# Reading a nanobody interface with an integron cassette protein

The starting design is a nanobody that sets its three binding loops (CDRs) against strands and neighbouring loops of an integron cassette protein VCH-CASS1 chain domain-containing protein from Bacteroidota. All structures and outcomes here are computed rather than measured, and real binding may differ.

Target: MDRADHHAGNVEGVSLALLGAIVWKSDKEIEVREYNGSPANMIWFWVDGNRYAMSYNHSTEQIELKERTHKGGVLHSFDNTTSYQEIIEIFNNL

Starting design: QVQLAETGGGLVQPGGARTLSCAASESILSIDILGWYRQAPGKPRELVAEIFSSGTAHYGDSLKGRFTISRDNAANTVNLQMNNLAPEDTALYYCNAERYVGGEEYDYWGQGTQVTVSS

Predicted structure:
Amino acid sequence: MDRADHHAGNVEGVSLALLGAIVWKSDKEIEVREYNGSPANMIWFWVDGNRYAMSYNHSTEQIELKERTHKGGVLHSFDNTTSYQEIIEIFNNL
Amino acid sequence: QVQLAETGGGLVQPGGARTLSCAASESILSIDILGWYRQAPGKPRELVAEIFSSGTAHYGDSLKGRFTISRDNAANTVNLQMNNLAPEDTALYYCNAERYVGGEEYDYWGQGTQVTVSS
Repeated sequence: MDRADHHAGNVEGVSLALLGAIVWKSDKEIEVREYNGSPANMIWFWVDGNRYAMSYNHSTEQIELKERTHKGGVLHSFDNTTSYQEIIEIFNNL
Repeated sequence: QVQLAETGGGLVQPGGARTLSCAASESILSIDILGWYRQAPGKPRELVAEIFSSGTAHYGDSLKGRFTISRDNAANTVNLQMNNLAPEDTALYYCNAERYVGGEEYDYWGQGTQVTVSS
């Protein structure tokens, strides 16, 4: 059975591309937090000394990218309609 | 709501050392990232050090390995050991806590403690 029928299916494919982009651009150790044995629900990574946070927003069913200590600031949101080319452009401009 | 209280500031001579301490009103085990920031007059606030619940620490680029952040879970504090202090380290030092709940960031700041390095 395809995992596409689980609750986060709208971001399953884009999650793989985002993980690849994080590994590609990160210049320090990637920090992760798991929730109840599930895949990481929080990822922190660094690009050029700046820390970013990435997490799933259940209300929008999108993955959100936020910058260090910024209140309410979602830099970018992602779902399975987001092209990998758009992801590359976003990560090149971090 | 997490309340943070910094102690340990004051006047110090160049080349001296000082330890800042930040006490939290809730268990620091529930906080994802604890940190120290500083702000000198007329300058933006900058990261000094941060430490994840995993124990992994990161430092601002300008510190030249002179500063060490640590967690003391028994005392419920996050501490900053500062060595070989110089006048450019003069600033108001802030404790910071970040907690993420359901992807939402909650951000807490102390009132700050002044460190002044005199010539």

Numbering runs sequentially along each chain, not by an antibody scheme. The binder's Ile33, Phe52, His58 and Tyr100 cover a patch formed by the target's Met42, Trp44 and Trp46. Around it, binder Asp32 pairs with target Arg33, binder Glu50 and Glu98 pair with target Arg51, and binder Ser54 and Thr56 hydrogen-bond to target Glu31.

Each step alters the reference, meaning the best design so far, and is compared with it.

## 1. Gly102Pro

If only improvements are worth making, does Gly102Pro qualify? It doesn't; predicted binding falls sharply.

This CDR3 glycine only grazes target Tyr56, and proline finds no lasting contact. The pose shifts: binder Tyr37 and Tyr106 reach target Arg68 and Lys71, respectively, but binder Gly103 loses its backbone hydrogen bond to target Lys66, and binder Tyr100 leaves target Ala53. Proline's ring may restrict the loop's shape.

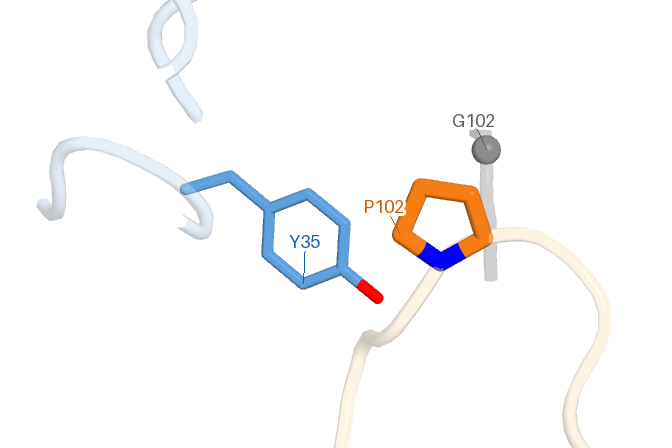
Gly102Pro near target Tyr35, with the old residue in gray, the new one in orange and target residues in blue. Here and below, any dashes link polar atoms that lie close in one sampled model; only those that persist from model to model count as bonds in the text.

## 2. Asp32Tyr and Tyr100Phe

Is predicted binding worse or better with Asp32Tyr and Tyr100Phe? Much worse.

In CDR1, Asp32 forms a salt bridge with target Arg33, which neutral tyrosine cannot replace. In CDR3, Tyr100 lies against target Met42, Trp44 and Ala53, and phenylalanine removes its hydroxyl. The variant cannot be placed reliably, and either substitution could be responsible.

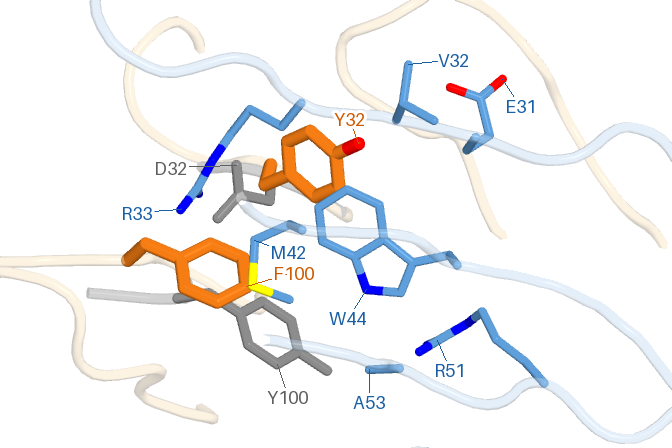
Asp32Tyr and Tyr100Phe laid onto the earlier pose, near target Arg33, Met42, Trp44 and Ala53.

## 3. Tyr59Gln

What does Tyr59Gln do to binding? It is expected to weaken it.

Tyr59, in CDR2, just brushes target Lys28, and glutamine makes no consistent contact. So small a change hardly explains the loss; the ring may instead support the nanobody's own structure.

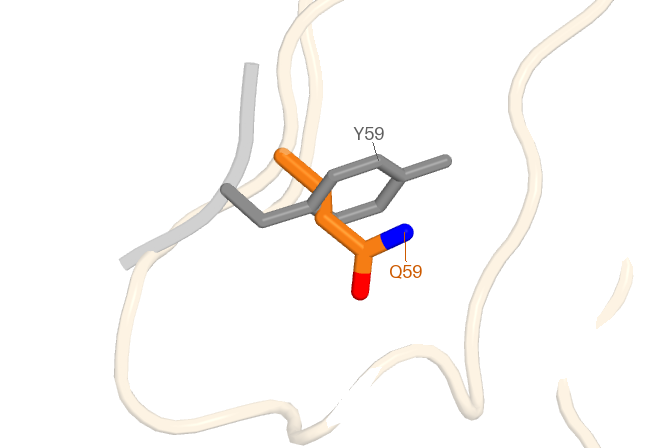
Tyr59Gln, with no target residue close enough to be drawn.

## 4. Phe52Asn

Does Phe52Asn earn a place as an improvement? It doesn't; modelled binding drops steeply.

This CDR2 ring rests against target Glu31, Trp44 and Trp46. With asparagine, no convincing arrangement emerges. A small polar amide is probably a poor cover for the broad tryptophan surfaces.

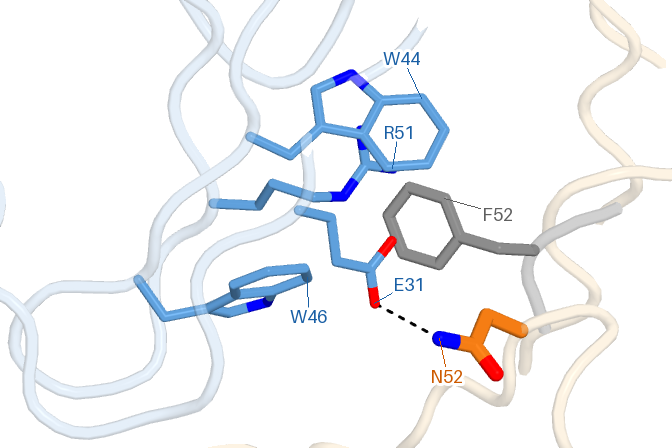
Phe52Asn beside target Glu31, Trp44, Trp46 and Arg51.

## 5. Asn96Gln

Is binding expected to be worse or better with Asn96Gln? Far worse.

Asn96, at the base of CDR3, has no regular partner on the target, yet lengthening it by one carbon leaves the binder's placement uncertain. The contacts do not explain this.

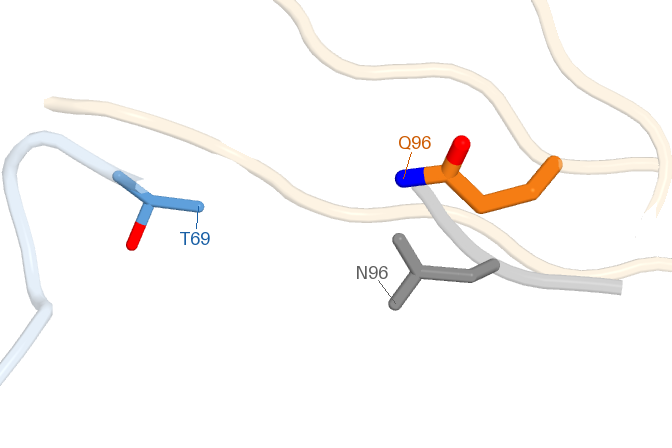
Asn96Gln near target Thr69.

## 6. Asp32Thr and Glu104Val

What do Asp32Thr and Glu104Val do to predicted binding? They weaken it.

Thr32 still touches target Trp44 but gives up the salt bridge to target Arg33. In CDR3, Glu104 skims target Asn57 and Lys66, whereas valine has no stable contact. Binder Ser53 gains a hydrogen bond to target Arg33, while binder Tyr100 loses its backbone bond to that arginine and its contact with target Ala53. This step alone cannot apportion the loss.

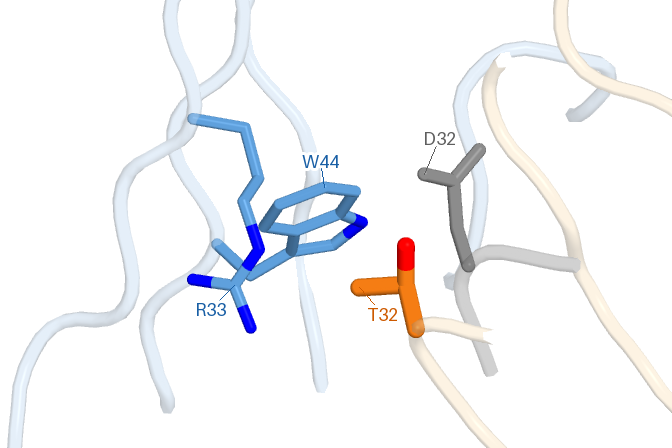
Asp32Thr beside target Arg33 and Trp44.

## 7. Asp32Thr

On a budget reserved for gains, does Asp32Thr alone qualify? It doesn't; computed binding goes down a long way.

Again threonine keeps target Trp44 and loses target Arg33. The pose moves, bringing binder Glu105 to target His70 but breaking the backbone hydrogen bonds from binder Tyr100 and Gly103. The aspartate's charge appears to anchor this edge. The milder loss in step 6 suggests that Glu104Val partly compensates there.

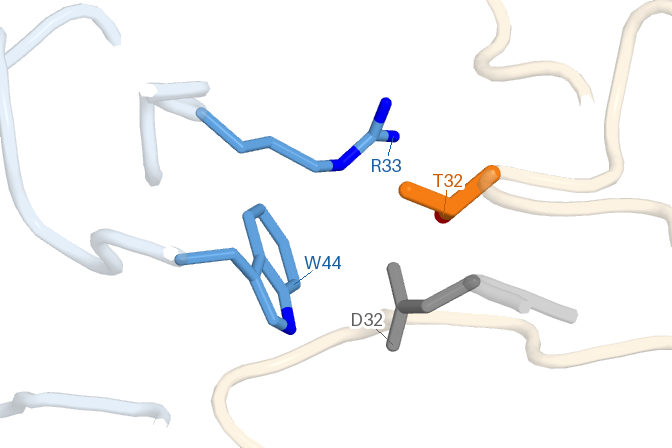
Asp32Thr on its own, next to target Arg33 and Trp44.

## 8. His58Glu

Is modelled binding worse or better with His58Glu? Considerably worse.

His58, in CDR2, leans on target Lys28 and Trp46. Glutamate could in principle pair with the lysine, but the complex has no dependable structure. Losing a flat ring against the tryptophan, and adding negative charge near target Glu29 and Glu31, may both hurt.

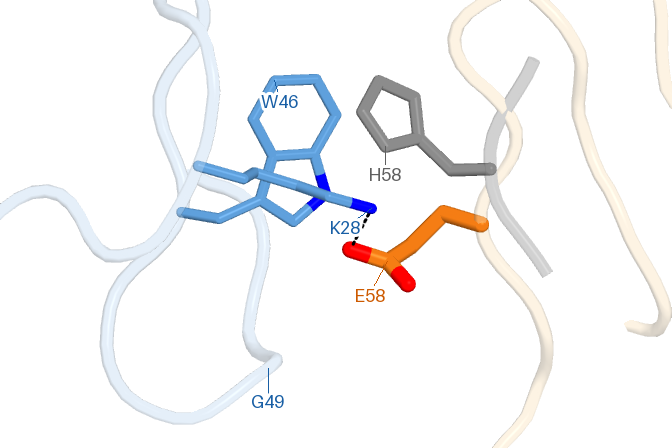
His58Glu near target Lys28, Trp46 and Gly49.

## 9. His58Phe

What does His58Phe do to binding? It is predicted to strengthen it.

Phenylalanine keeps histidine's contacts with target Lys28 and Trp46 and extends to target Glu29 and Glu31. Binder Leu47 also comes against target Trp46. A larger, nonpolar ring seems to suit the tryptophan and the carbon stems of the charged side chains. This variant becomes the reference.

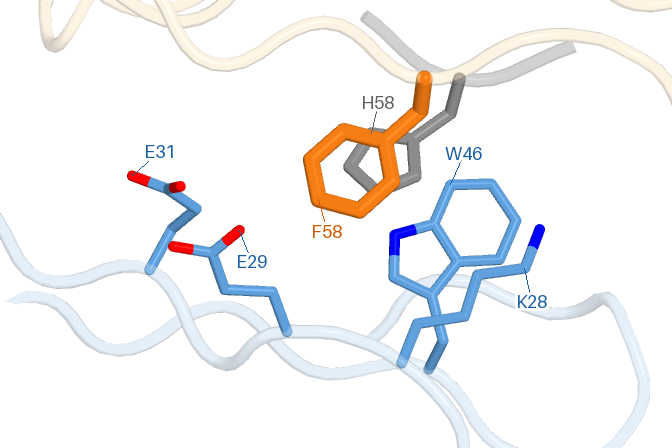
His58Phe among target Lys28, Glu29, Glu31 and Trp46.

## 10. Glu98Gly

If only stronger binders are kept, does Glu98Gly qualify? It doesn't; predicted binding falls heavily.

In the reference, this CDR3 glutamate forms salt bridges with target Arg51 and Arg68. With glycine, the binder has no well-defined position. The missing charge is a likely cause, perhaps compounded by a looser backbone.

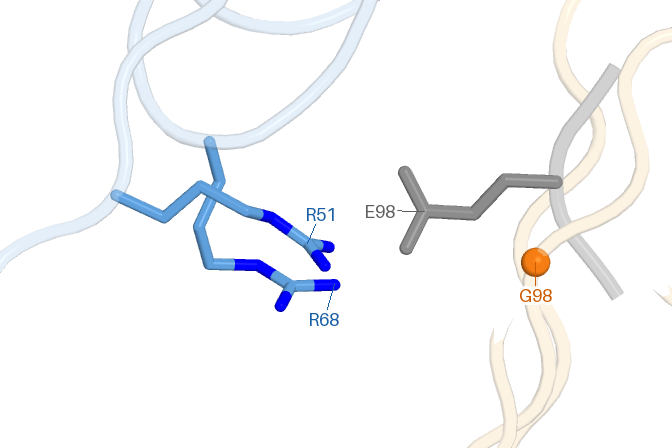
Glu98Gly facing target Arg51 and Arg68.

## 11. Tyr59Arg

Is computed binding worse or better with Tyr59Arg? Much worse.

Tyrosine's faint touch on target Lys28 disappears, and arginine finds no lasting partner. As in step 3, the contacts say little. Both results fit a structural role for the ring, and a positive charge near the lysine might add to the cost.

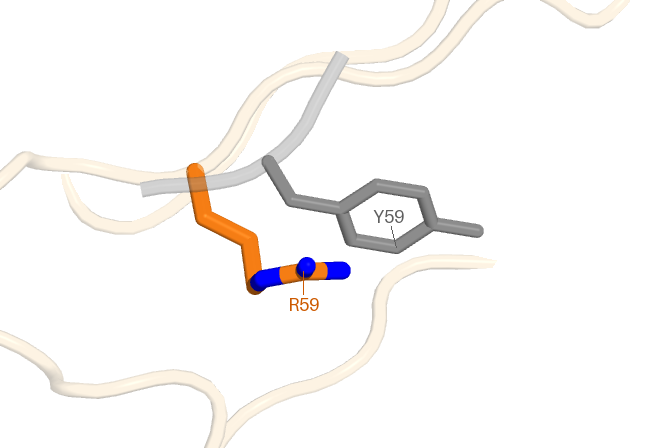
Tyr59Arg, with no target residue near enough to appear.

## 12. Tyr100Val and Gly102Leu

What do Tyr100Val and Gly102Leu do to modelled binding? They strengthen it.

Val100 keeps the backbone hydrogen bond to target Arg33 and the contacts with target Met42 and Trp44. It gives up target Ala53 but now nestles against the arginine. Neither glycine nor leucine at 102 touches the target consistently, and binder Asp32 slips off target Trp44. Compact valine may fit more snugly, or leucine may shape CDR3; their effects are not separated. Both pass into the new reference.

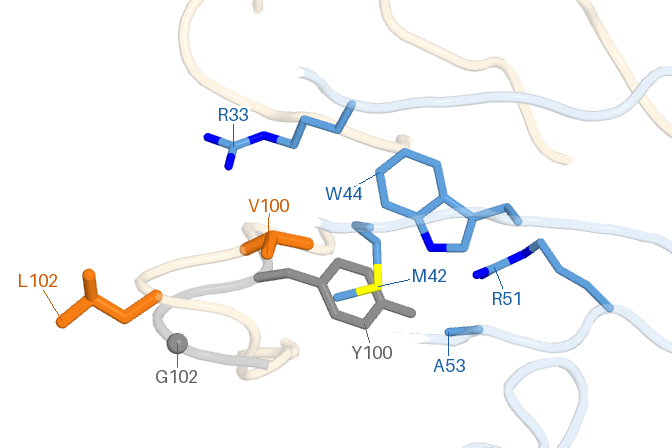
Tyr100Val and Gly102Leu, with target Arg33, Met42, Trp44, Arg51 and Ala53.

## 13. Phe52Tyr

Does Phe52Tyr make the cut as an improvement? It doesn't; expected binding drops sharply.

Phe52 now sits against target Glu31, Trp44 and Arg51. Adding just a hydroxyl leaves the pose unresolved. Together with step 4, this suggests a closely fitted site that wants a ring without polar groups.

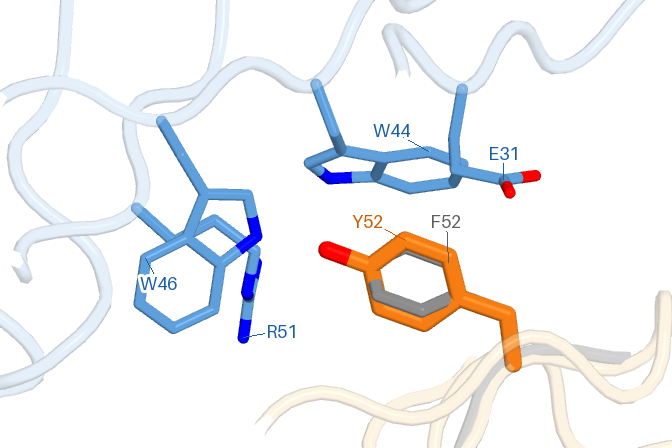
Phe52Tyr laid onto the earlier pose, among target Glu31, Trp44, Trp46 and Arg51.

## 14. Ile33Trp and Val100Tyr

Is predicted binding worse or better with Ile33Trp and Val100Tyr? Far worse.

Binder Ile33, in CDR1, and Val100 both touch target Trp44. Enlarging both yields no trustworthy complex, possibly through crowding. Tyr100 is accommodated in earlier designs, which casts suspicion on the new tryptophan, but those designs lack Leu102, so the cause stays open.

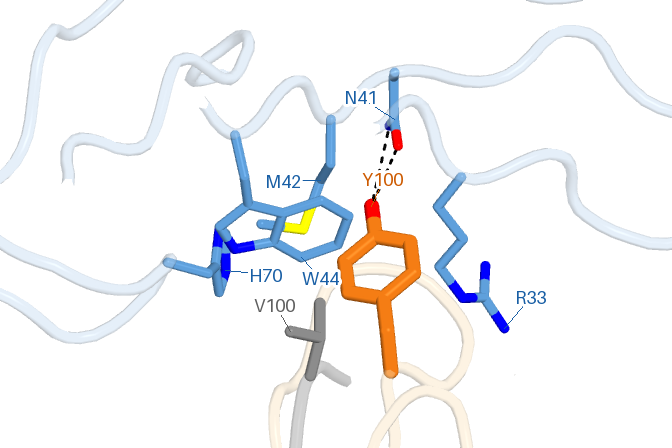
Val100Tyr near target Arg33, Asn41, Met42, Trp44 and His70.

## 15. Ile33Trp and Phe52Tyr

What do Ile33Trp and Phe52Tyr do to computed binding? They weaken it greatly.

Both original side chains rest on target Trp44, and with the bulkier pair the binder again cannot be positioned with confidence. Phe52Tyr does this alone, so the step shows only that Ile33Trp does not rescue it.

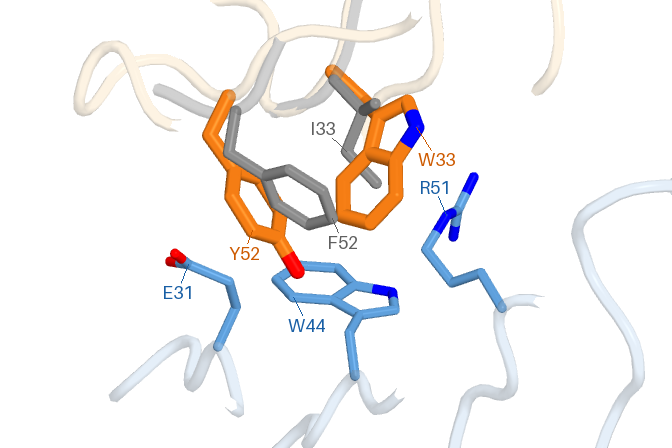
Ile33Trp and Phe52Tyr laid onto the earlier pose, near target Glu31, Trp44 and Arg51.

## 16. Glu98Ile and Asp107Asn

With room only for gains, do Glu98Ile and Asp107Asn qualify? They don't; predicted binding goes down.

In the reference, both CDR3 acids pair with target Arg68 and Lys71, and Glu98 also with target Arg51. Ile98 merely grazes that last arginine, and Asn107 only brushes target Thr69. Binder Tyr37 and Leu47 lose their hold on target Lys71 and Thr69, respectively. New salt bridges, from binder Glu50 to target Arg68 and binder Glu105 to target Arg51, may cushion the loss. This basic patch seems to favor acids, though neither substitution is tested alone.

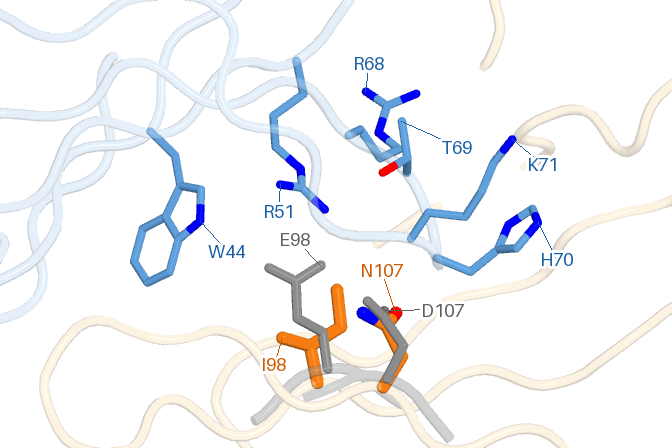
Glu98Ile and Asp107Asn near target Arg51, Arg68, Thr69 and Lys71.

## 17. Phe58Tyr and Asn96Phe

Is modelled binding worse or better with Phe58Tyr and Asn96Phe? Much worse.

Tyr58 keeps phenylalanine's contacts with target Lys28, Glu31 and Trp46 and adds a hydrogen bond to the glutamate. Asn96 hydrogen-bonds to target Lys71 in the reference, whereas Phe96 only skims target Arg51. Binder Tyr37 and Leu47 again lose target Lys71 and Thr69. These losses and step 5 point toward position 96, without clearing Phe58Tyr.

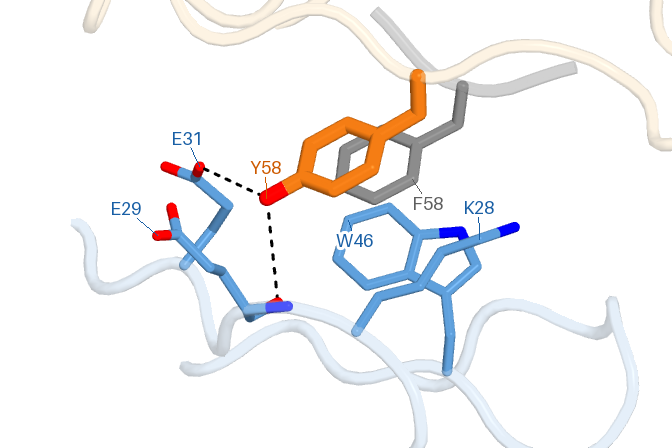
Phe58Tyr beside target Lys28, Glu29, Glu31 and Trp46.

## What this target wants

The best design overall comes from step 12 and carries His58Phe, Tyr100Val and Gly102Leu. It is predicted to bind better than the start, with a confidently modelled interface.

Final design: QVQLAETGGGLVQPGGARTLSCAASESILSIDILGWYRQAPGKPRELVAEIFSSGTAFYGDSLKGRFTISRDNAANTVNLQMNNLAPEDTALYYCNAERVVLGEEYDYWGQGTQVTVSS

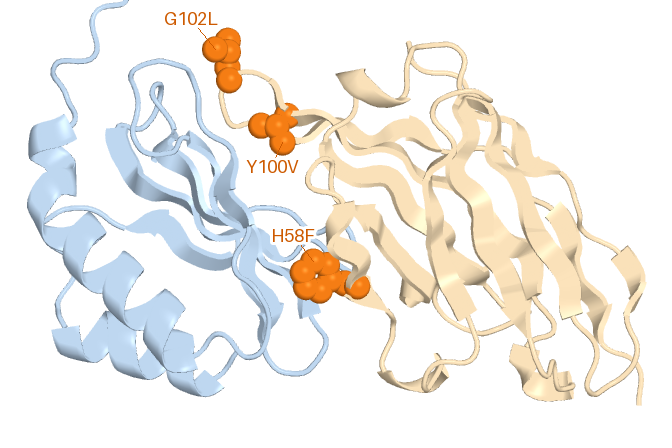
The whole final complex, with the target in pale blue, the binder in pale orange and side chains that differ from the start as orange spheres.

The predictions favor nonpolar cover for the target's Met42, Trp44 and Trp46: the binder's Phe52, Phe58, Ile33 and Val100, the last tested together with Leu102. Around this core they favor acids, with binder Asp32 facing target Arg33, and binder Glu50, Glu98 and Asp107 facing the cluster of target Arg51, Arg68 and Lys71. The binder's Ser54 and Thr56 supply hydroxyls to target Glu31, and its Tyr37 and Asn96 hydrogen-bond to target Lys71.

In the binder, the predictions argue against polar groups at 52, an acid at 58, proline at 102 and removing the charge at 32 or 98. Extra bulk at 33 is suspect, though never tested alone. They also favor keeping Tyr59 and Asn96, which prove sensitive even in designs where they have little or no contact with the target.